Substitutions in a minibinder against an HTH arsR-type domain-containing protein

The target is an HTH arsR-type domain-containing protein from Bacillota.

Target sequence: MTIEYKTYAKCLKVLSDETRLEIMDLLSEGEMCACALLDQFSITQPTLSYHMKMMKDCGLVDSRKDGIWVKYSVNHEKLDELKDFFQTMAKQSTTV

Starting binder sequence: GKEEIIEEIYREFKKEHRKSVRKVRRNFGGKPFNPAEFWEEQLDIIERLLEENGLTFDDIDVKELLNYNAPYLLQ

All structures and outcomes here are computed predictions, and none has been checked by experiment.

The first variant makes the substitutions L43E and L66K in the starting binder and is predicted to bind far worse. L43, in the binder's second helix, rests against target S49, Y50 and K53, while L66, in its third helix, covers target P46. The variant cannot be placed reliably on the target, plausibly because charged groups are costly to bury where leucines sat. The starting binder remains the working design.

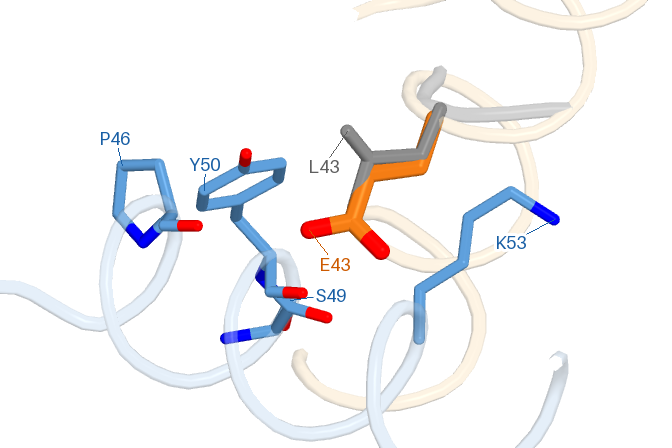
L43E laid onto the earlier pose near target P46, S49, Y50 and K53, with the old side chain gray, the new one orange and target residues blue. Each close-up shows one of several predicted models, with close polar atoms joined by dashes; only those that persist from model to model count as bonds in the text.

E40R with F57A is predicted to weaken binding greatly. In the working design, E40 forms a salt bridge with target K56, and the loop residue F57 lies against target K53 and M54. Arginine would face a like charge, and alanine cannot fill the space of a ring. Either could be responsible, but there is no dependable model of the complex to show it.

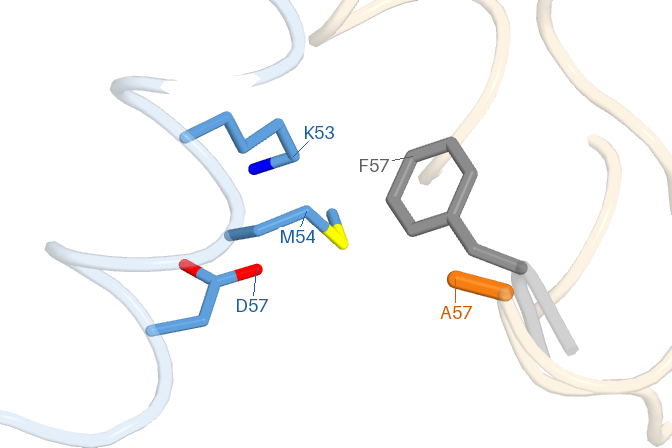
F57A overlaid on the earlier pose, beside target K53, M54 and D57.

The variant carrying W39V and D44E is predicted to bind much worse. Binder W39 spreads over target Q45 and P46, and binder D44 pairs with target K53. The new contacts are uncertain. Losing the broad tryptophan ring seems more disruptive than lengthening an acidic side chain, although the two effects are not separated.

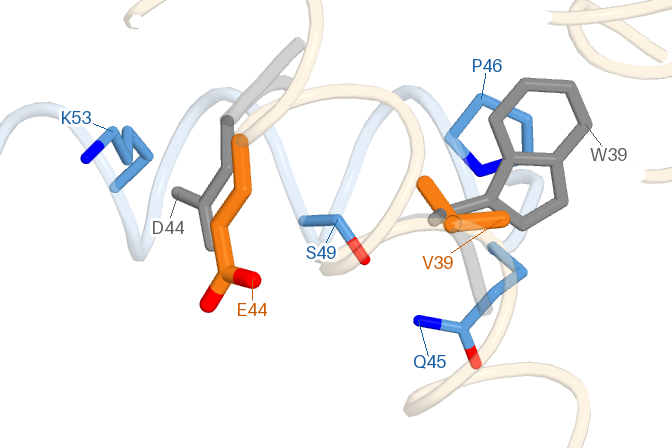
W39V and D44E with target Q45, P46, S49 and K53.

Together, V62A and L74Y are predicted to strengthen binding. Alanine keeps the contact that valine made with target Y50, and binder position 74 has no steady contact before or after. Elsewhere, binder N34 now settles against target I68. A smaller residue at 62 may let the binder seat more comfortably, but neither substitution can be credited alone. Both enter the working design.

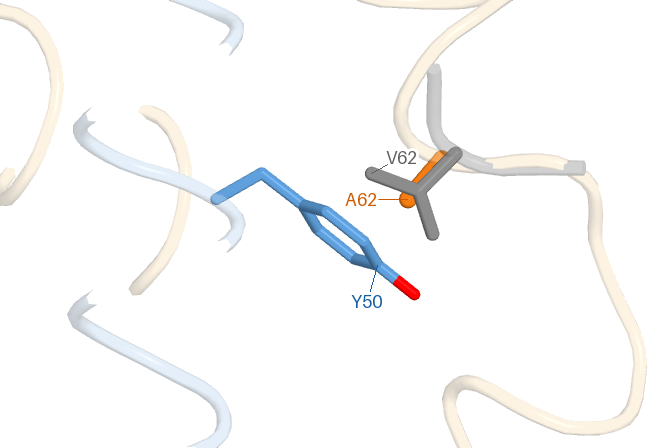
V62A next to target Y50.

Adding N34L and W39I is predicted to weaken binding sharply. The binder's N34 hydrogen-bonds to the backbone of target G67 and I68, which a leucine side chain cannot do; L34 instead has a backbone hydrogen bond with target Q45. Binder I39 still meets target Q45 and P46 and also reaches S49. New contacts with target W69 and T44 appear, but others vanish, including the hydrogen bond from binder E40 to target Y72. This suggests a shifted, poorer fit, and the pair is dropped.

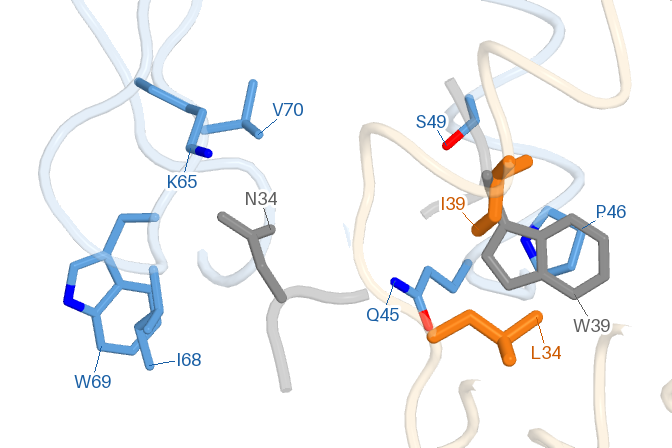
W39I and N34L among target Q45, P46, S49, I68 and W69.

With P32V and A62W, the binder is predicted to bind worse. V32 touches target I68 as the proline did, and W62 extends from target Y50 to T47. However, binder K63 leaves target Y50, and binder N67 loses its hydrogen bond to target T44. The large ring may gain its contact by displacing its neighbours.

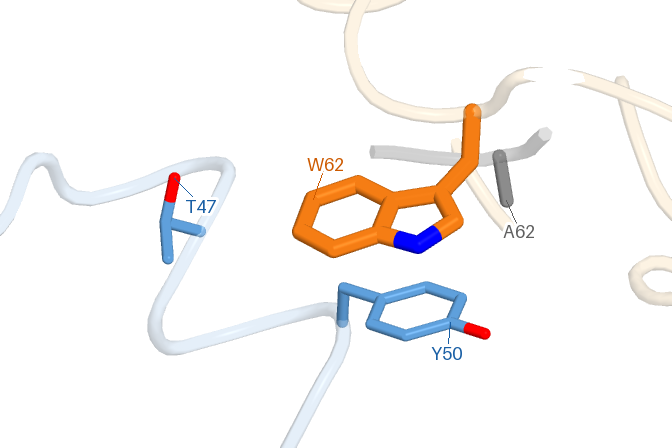
A62W beside target T47 and Y50.

Pairing E40I with A62W is predicted to weaken binding. Isoleucine only grazes target S49, giving up the glutamate's salt bridge to target K56 and hydrogen bond to target Y72. W62 hydrogen-bonds to target Y50 here, yet binder K63 again loses that tyrosine, and binder N67 loses its bond to target T47. Both tryptophan variants are consistent with crowding, though neither isolates it.

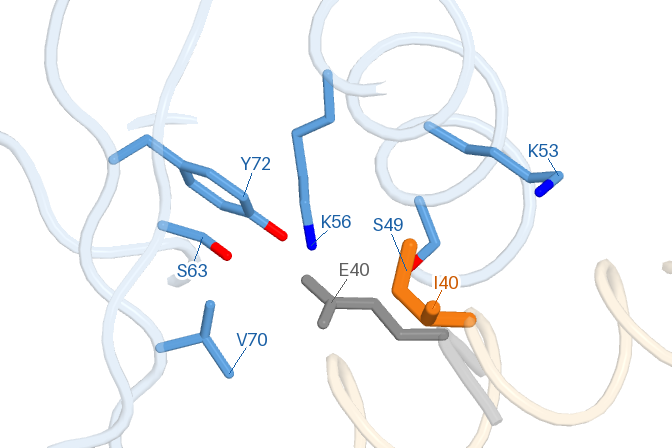
E40I with target S49, K53, K56 and Y72.

A36D with K63E leaves predicted binding about the same. D36 stays against target V70 and adds a hydrogen bond to target Q45, while E63 touches target T47 as well as Y50. These gains may be offset by losses nearby, including binder N34's packing with target I68 and binder E40's bond to target Y72. The working design is unchanged.

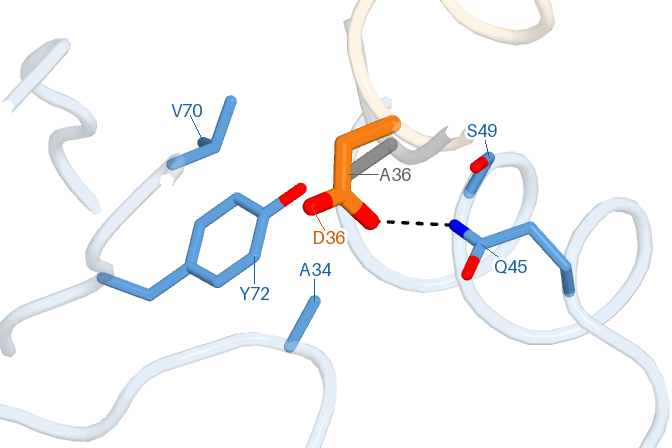
A36D near target Q45, S49, V70 and Y72.

When A36D comes with P32E, the variant is predicted to bind worse. E32 retains the proline's contact with target I68, and D36 again bonds to target Q45. Binder N34 and E40 suffer the same losses as in the previous variant, so the contacts do not clearly explain the different outcome. Replacing proline might loosen the binder's loop.

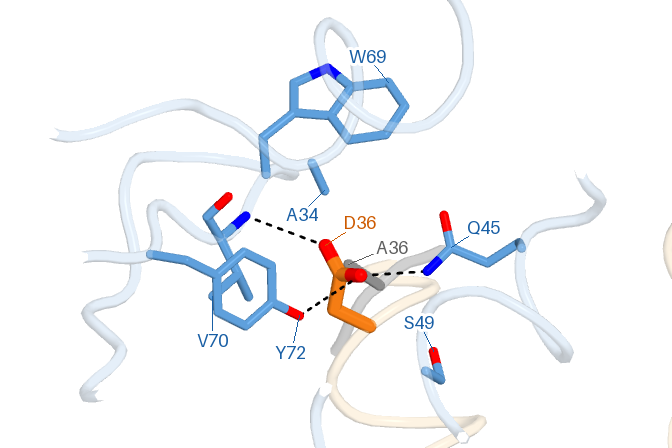
A36D surrounded by target Q45, S49, W69, V70 and Y72.

P35T and W39V together are predicted to weaken binding severely. Binder P35 leans on target Q45, alongside the tryptophan that covers Q45 and P46, and no trustworthy arrangement emerges once both are replaced. Each variant that shrinks W39 fares far worse, suggesting that a small branched side chain cannot stand in for its flat surface, although a second substitution is always present.

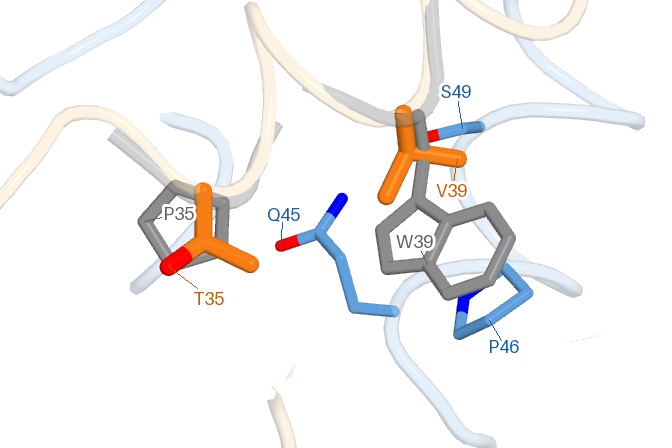
W39V and P35T beside target Q45, P46 and S49.

The combination of P32V and N67S is predicted to bind worse. V32 preserves the contact with target I68. Binder N67 hydrogen-bonds to target T44 and T47, whereas S67 makes no lasting contact, probably because serine is too short to reach these threonines. Binder K63 also comes away from target Y50.

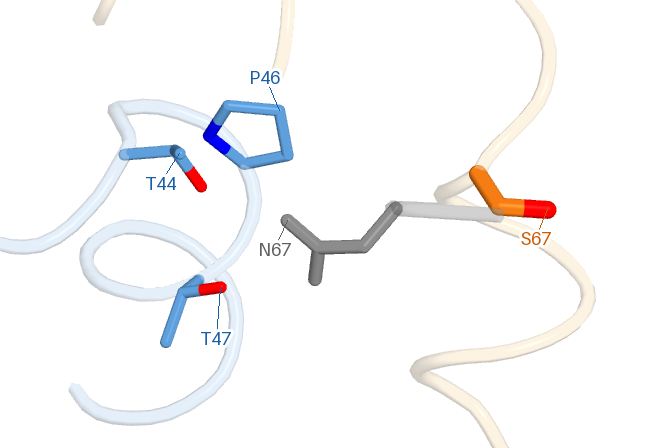
N67S with target T44, P46 and T47.

Introducing A36D and N67D is predicted to weaken binding. D67 keeps the hydrogen bonds to target T44 and T47, and D36 adds its bond to target Q45, while binder N34 no longer nestles against target I68. These contacts explain little of the decline. One possibility is that aspartate pays more than a neutral residue for shedding water at these sites.

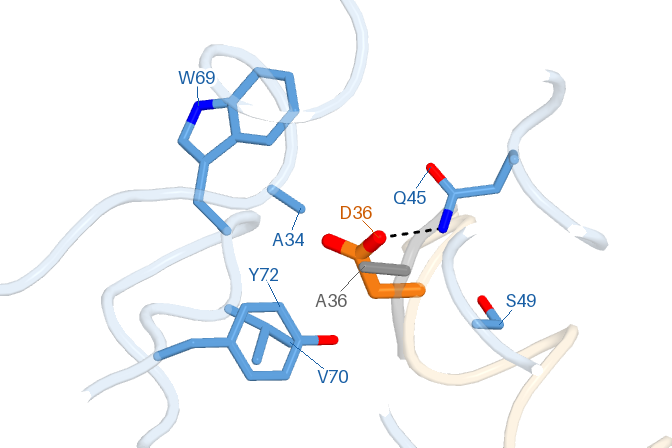
A36D shown with target A34, Q45, S49 and V70.

A binder with L43G and L66D is predicted to bind far worse. Glycine removes the side chain that filled the space by target S49, Y50 and K53, and it tends to destabilize helices. Aspartate puts a charge where L66 only brushes target P46 and Y50 in the working design. The variant's placement is unresolved, but the fuller contacts of L43 make its loss the likelier cause.

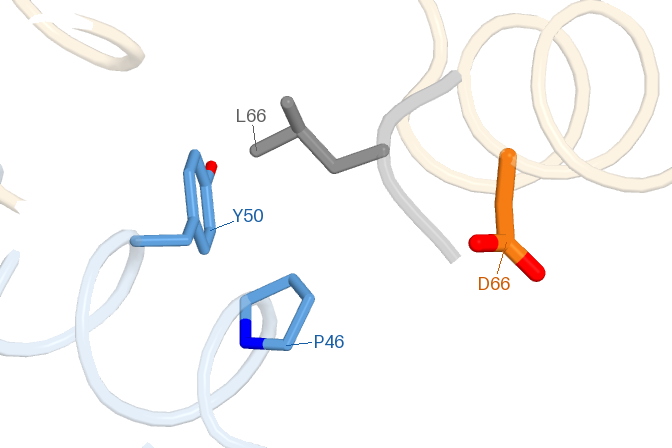
L66D superimposed on the earlier pose, near target P46 and Y50.

L43E with N67I is predicted to weaken binding drastically. The first substitution puts a charge in a hydrophobic contact, and the second offers target T44 and T47 a side chain that cannot hydrogen-bond. No reliable complex results. Both sites appear to receive unsuitable chemistry, so the blame cannot be divided.

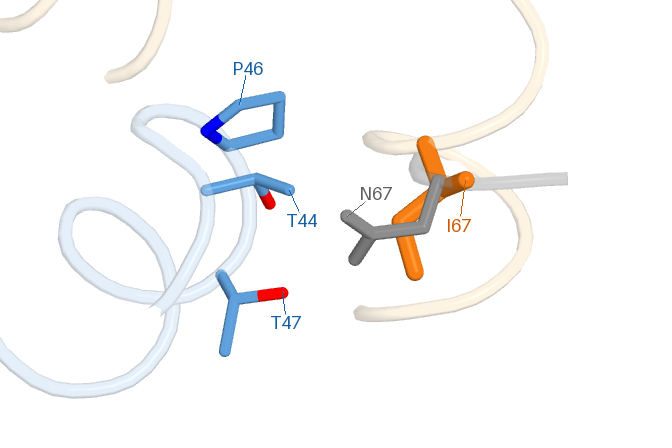
N67I laid onto the earlier pose, with target T44, P46 and T47.

The E40S and E47H variant is predicted to bind worse. S40 just reaches target S49 and no longer engages target K56 or Y72. H47 keeps contact with target K53, exchanging a salt bridge for a hydrogen bond, and removes a negative charge from beside target D57. Any relief of that repulsion apparently fails to repay the lost charge pairs.

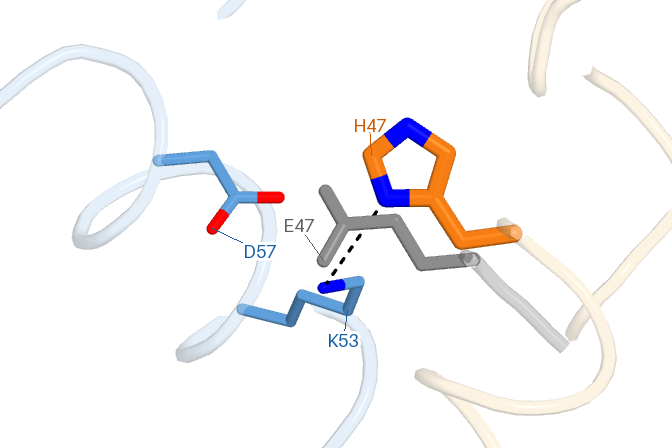
E47H beside target K53 and D57.

Combining E40P and L43G is predicted to weaken binding by a wide margin. The binder gives up both the glutamate that holds target K56 and Y72 and the leucine that lies against target S49, Y50 and K53. Where it would then sit is unclear. Proline and glycine, about a turn apart, may also disrupt the second helix itself.

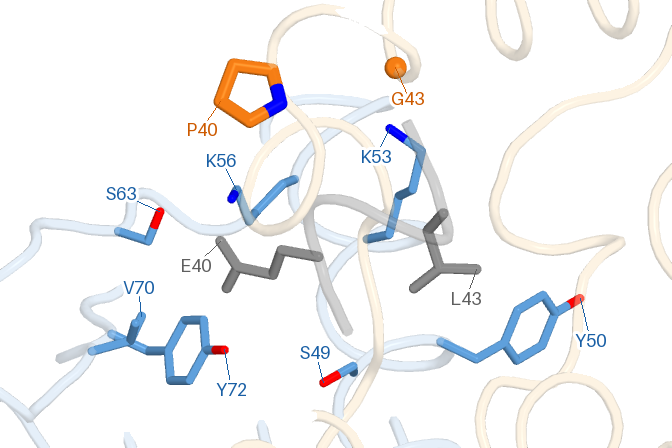
E40P and L43G overlaid on the earlier pose, among target S49, Y50, K53, K56 and Y72.

E37D with K63L makes little difference to predicted binding. The shorter D37 still forms a salt bridge with target K65, and L63 lies against target T47 in addition to Y50. Binder N34 loses its packing with target I68. Both positions seem to tolerate these replacements, but neither is carried forward.

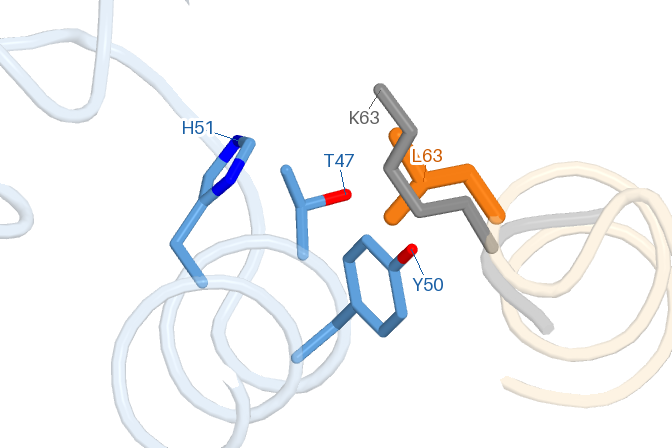
K63L near target T47, Y50 and H51.

P35E and K63E together are predicted to strengthen binding greatly. E35 only skims target Q45, where proline made fuller contact. E63 rests against target T47 and Y50 and hydrogen-bonds to T47, whose hydroxyl suits a carboxylate partner. That bond may contribute, but K63E alongside A36D showed neither the bond nor a gain, so the benefit could depend on P35E or have been masked by A36D. Both substitutions join the working design.

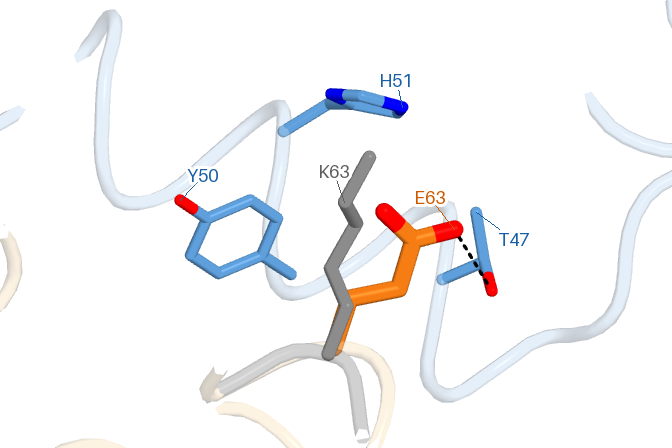
K63E near target T47, Y50 and H51.

With E47Y and F57N added, the binder is predicted to bind much worse. Tyrosine cannot keep E47's salt bridge with target K53, and the small, polar asparagine is a poor match for the surface of target K53 and M54 that F57 covers. The new contacts cannot be assigned with confidence. As with F57A, the ring's loss is a plausible cause but is not isolated, and the pair is set aside.

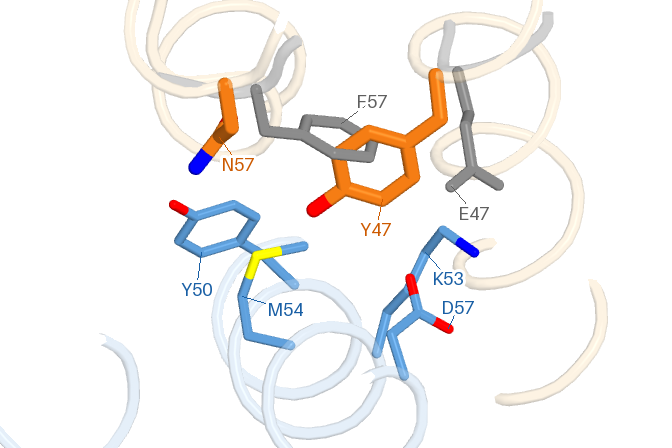
F57N and E47Y placed on the earlier pose, with target Y50, K53, M54 and D57.

The best design overall carries P35E, V62A, K63E and L74Y. It is predicted to bind far better than the start, and its interface is modelled with confidence.

Final binder sequence: GKEEIIEEIYREFKKEHRKSVRKVRRNFGGKPFNEAEFWEEQLDIIERLLEENGLTFDDIDAEELLNYNAPYLYQ

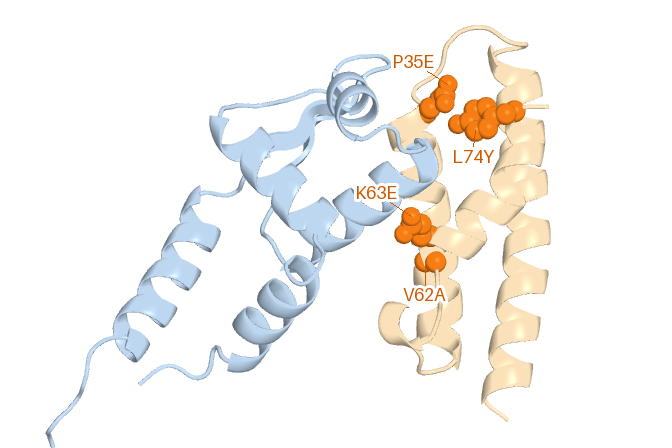
The final complex, with the target pale blue, the binder pale orange and side chains that differ from the start as orange spheres.

The predictions favor a binder with substantial hydrophobic side chains in three places: W39 against target Q45 and P46, L43 against target S49, Y50 and K53, and F57 against target K53 and M54. Binder L66 adds contact with target P46. Around these, they favor acidic residues facing the target's lysines, with binder E37 meeting K65, E40 meeting K56, D44 and E47 meeting K53, and D58 meeting K13. Neutral amides suit binder positions 34 and 67, which hydrogen-bond to the target's backbone around G67 and to target T44 and T47, respectively. Near target Y50, the preferred arrangement is a small residue at binder 62 and glutamate at 63, whose gains come in company with L74Y and P35E.

The predictions argue against shrinking the binder's aromatic residues, putting charge or glycine at 43, removing the acid at 40, crowding 62 with tryptophan, or replacing the asparagines at 34 and 67. Because substitutions come in pairs, each preference is an inference, but an added contact often fails to improve predicted binding when existing ones are lost around it.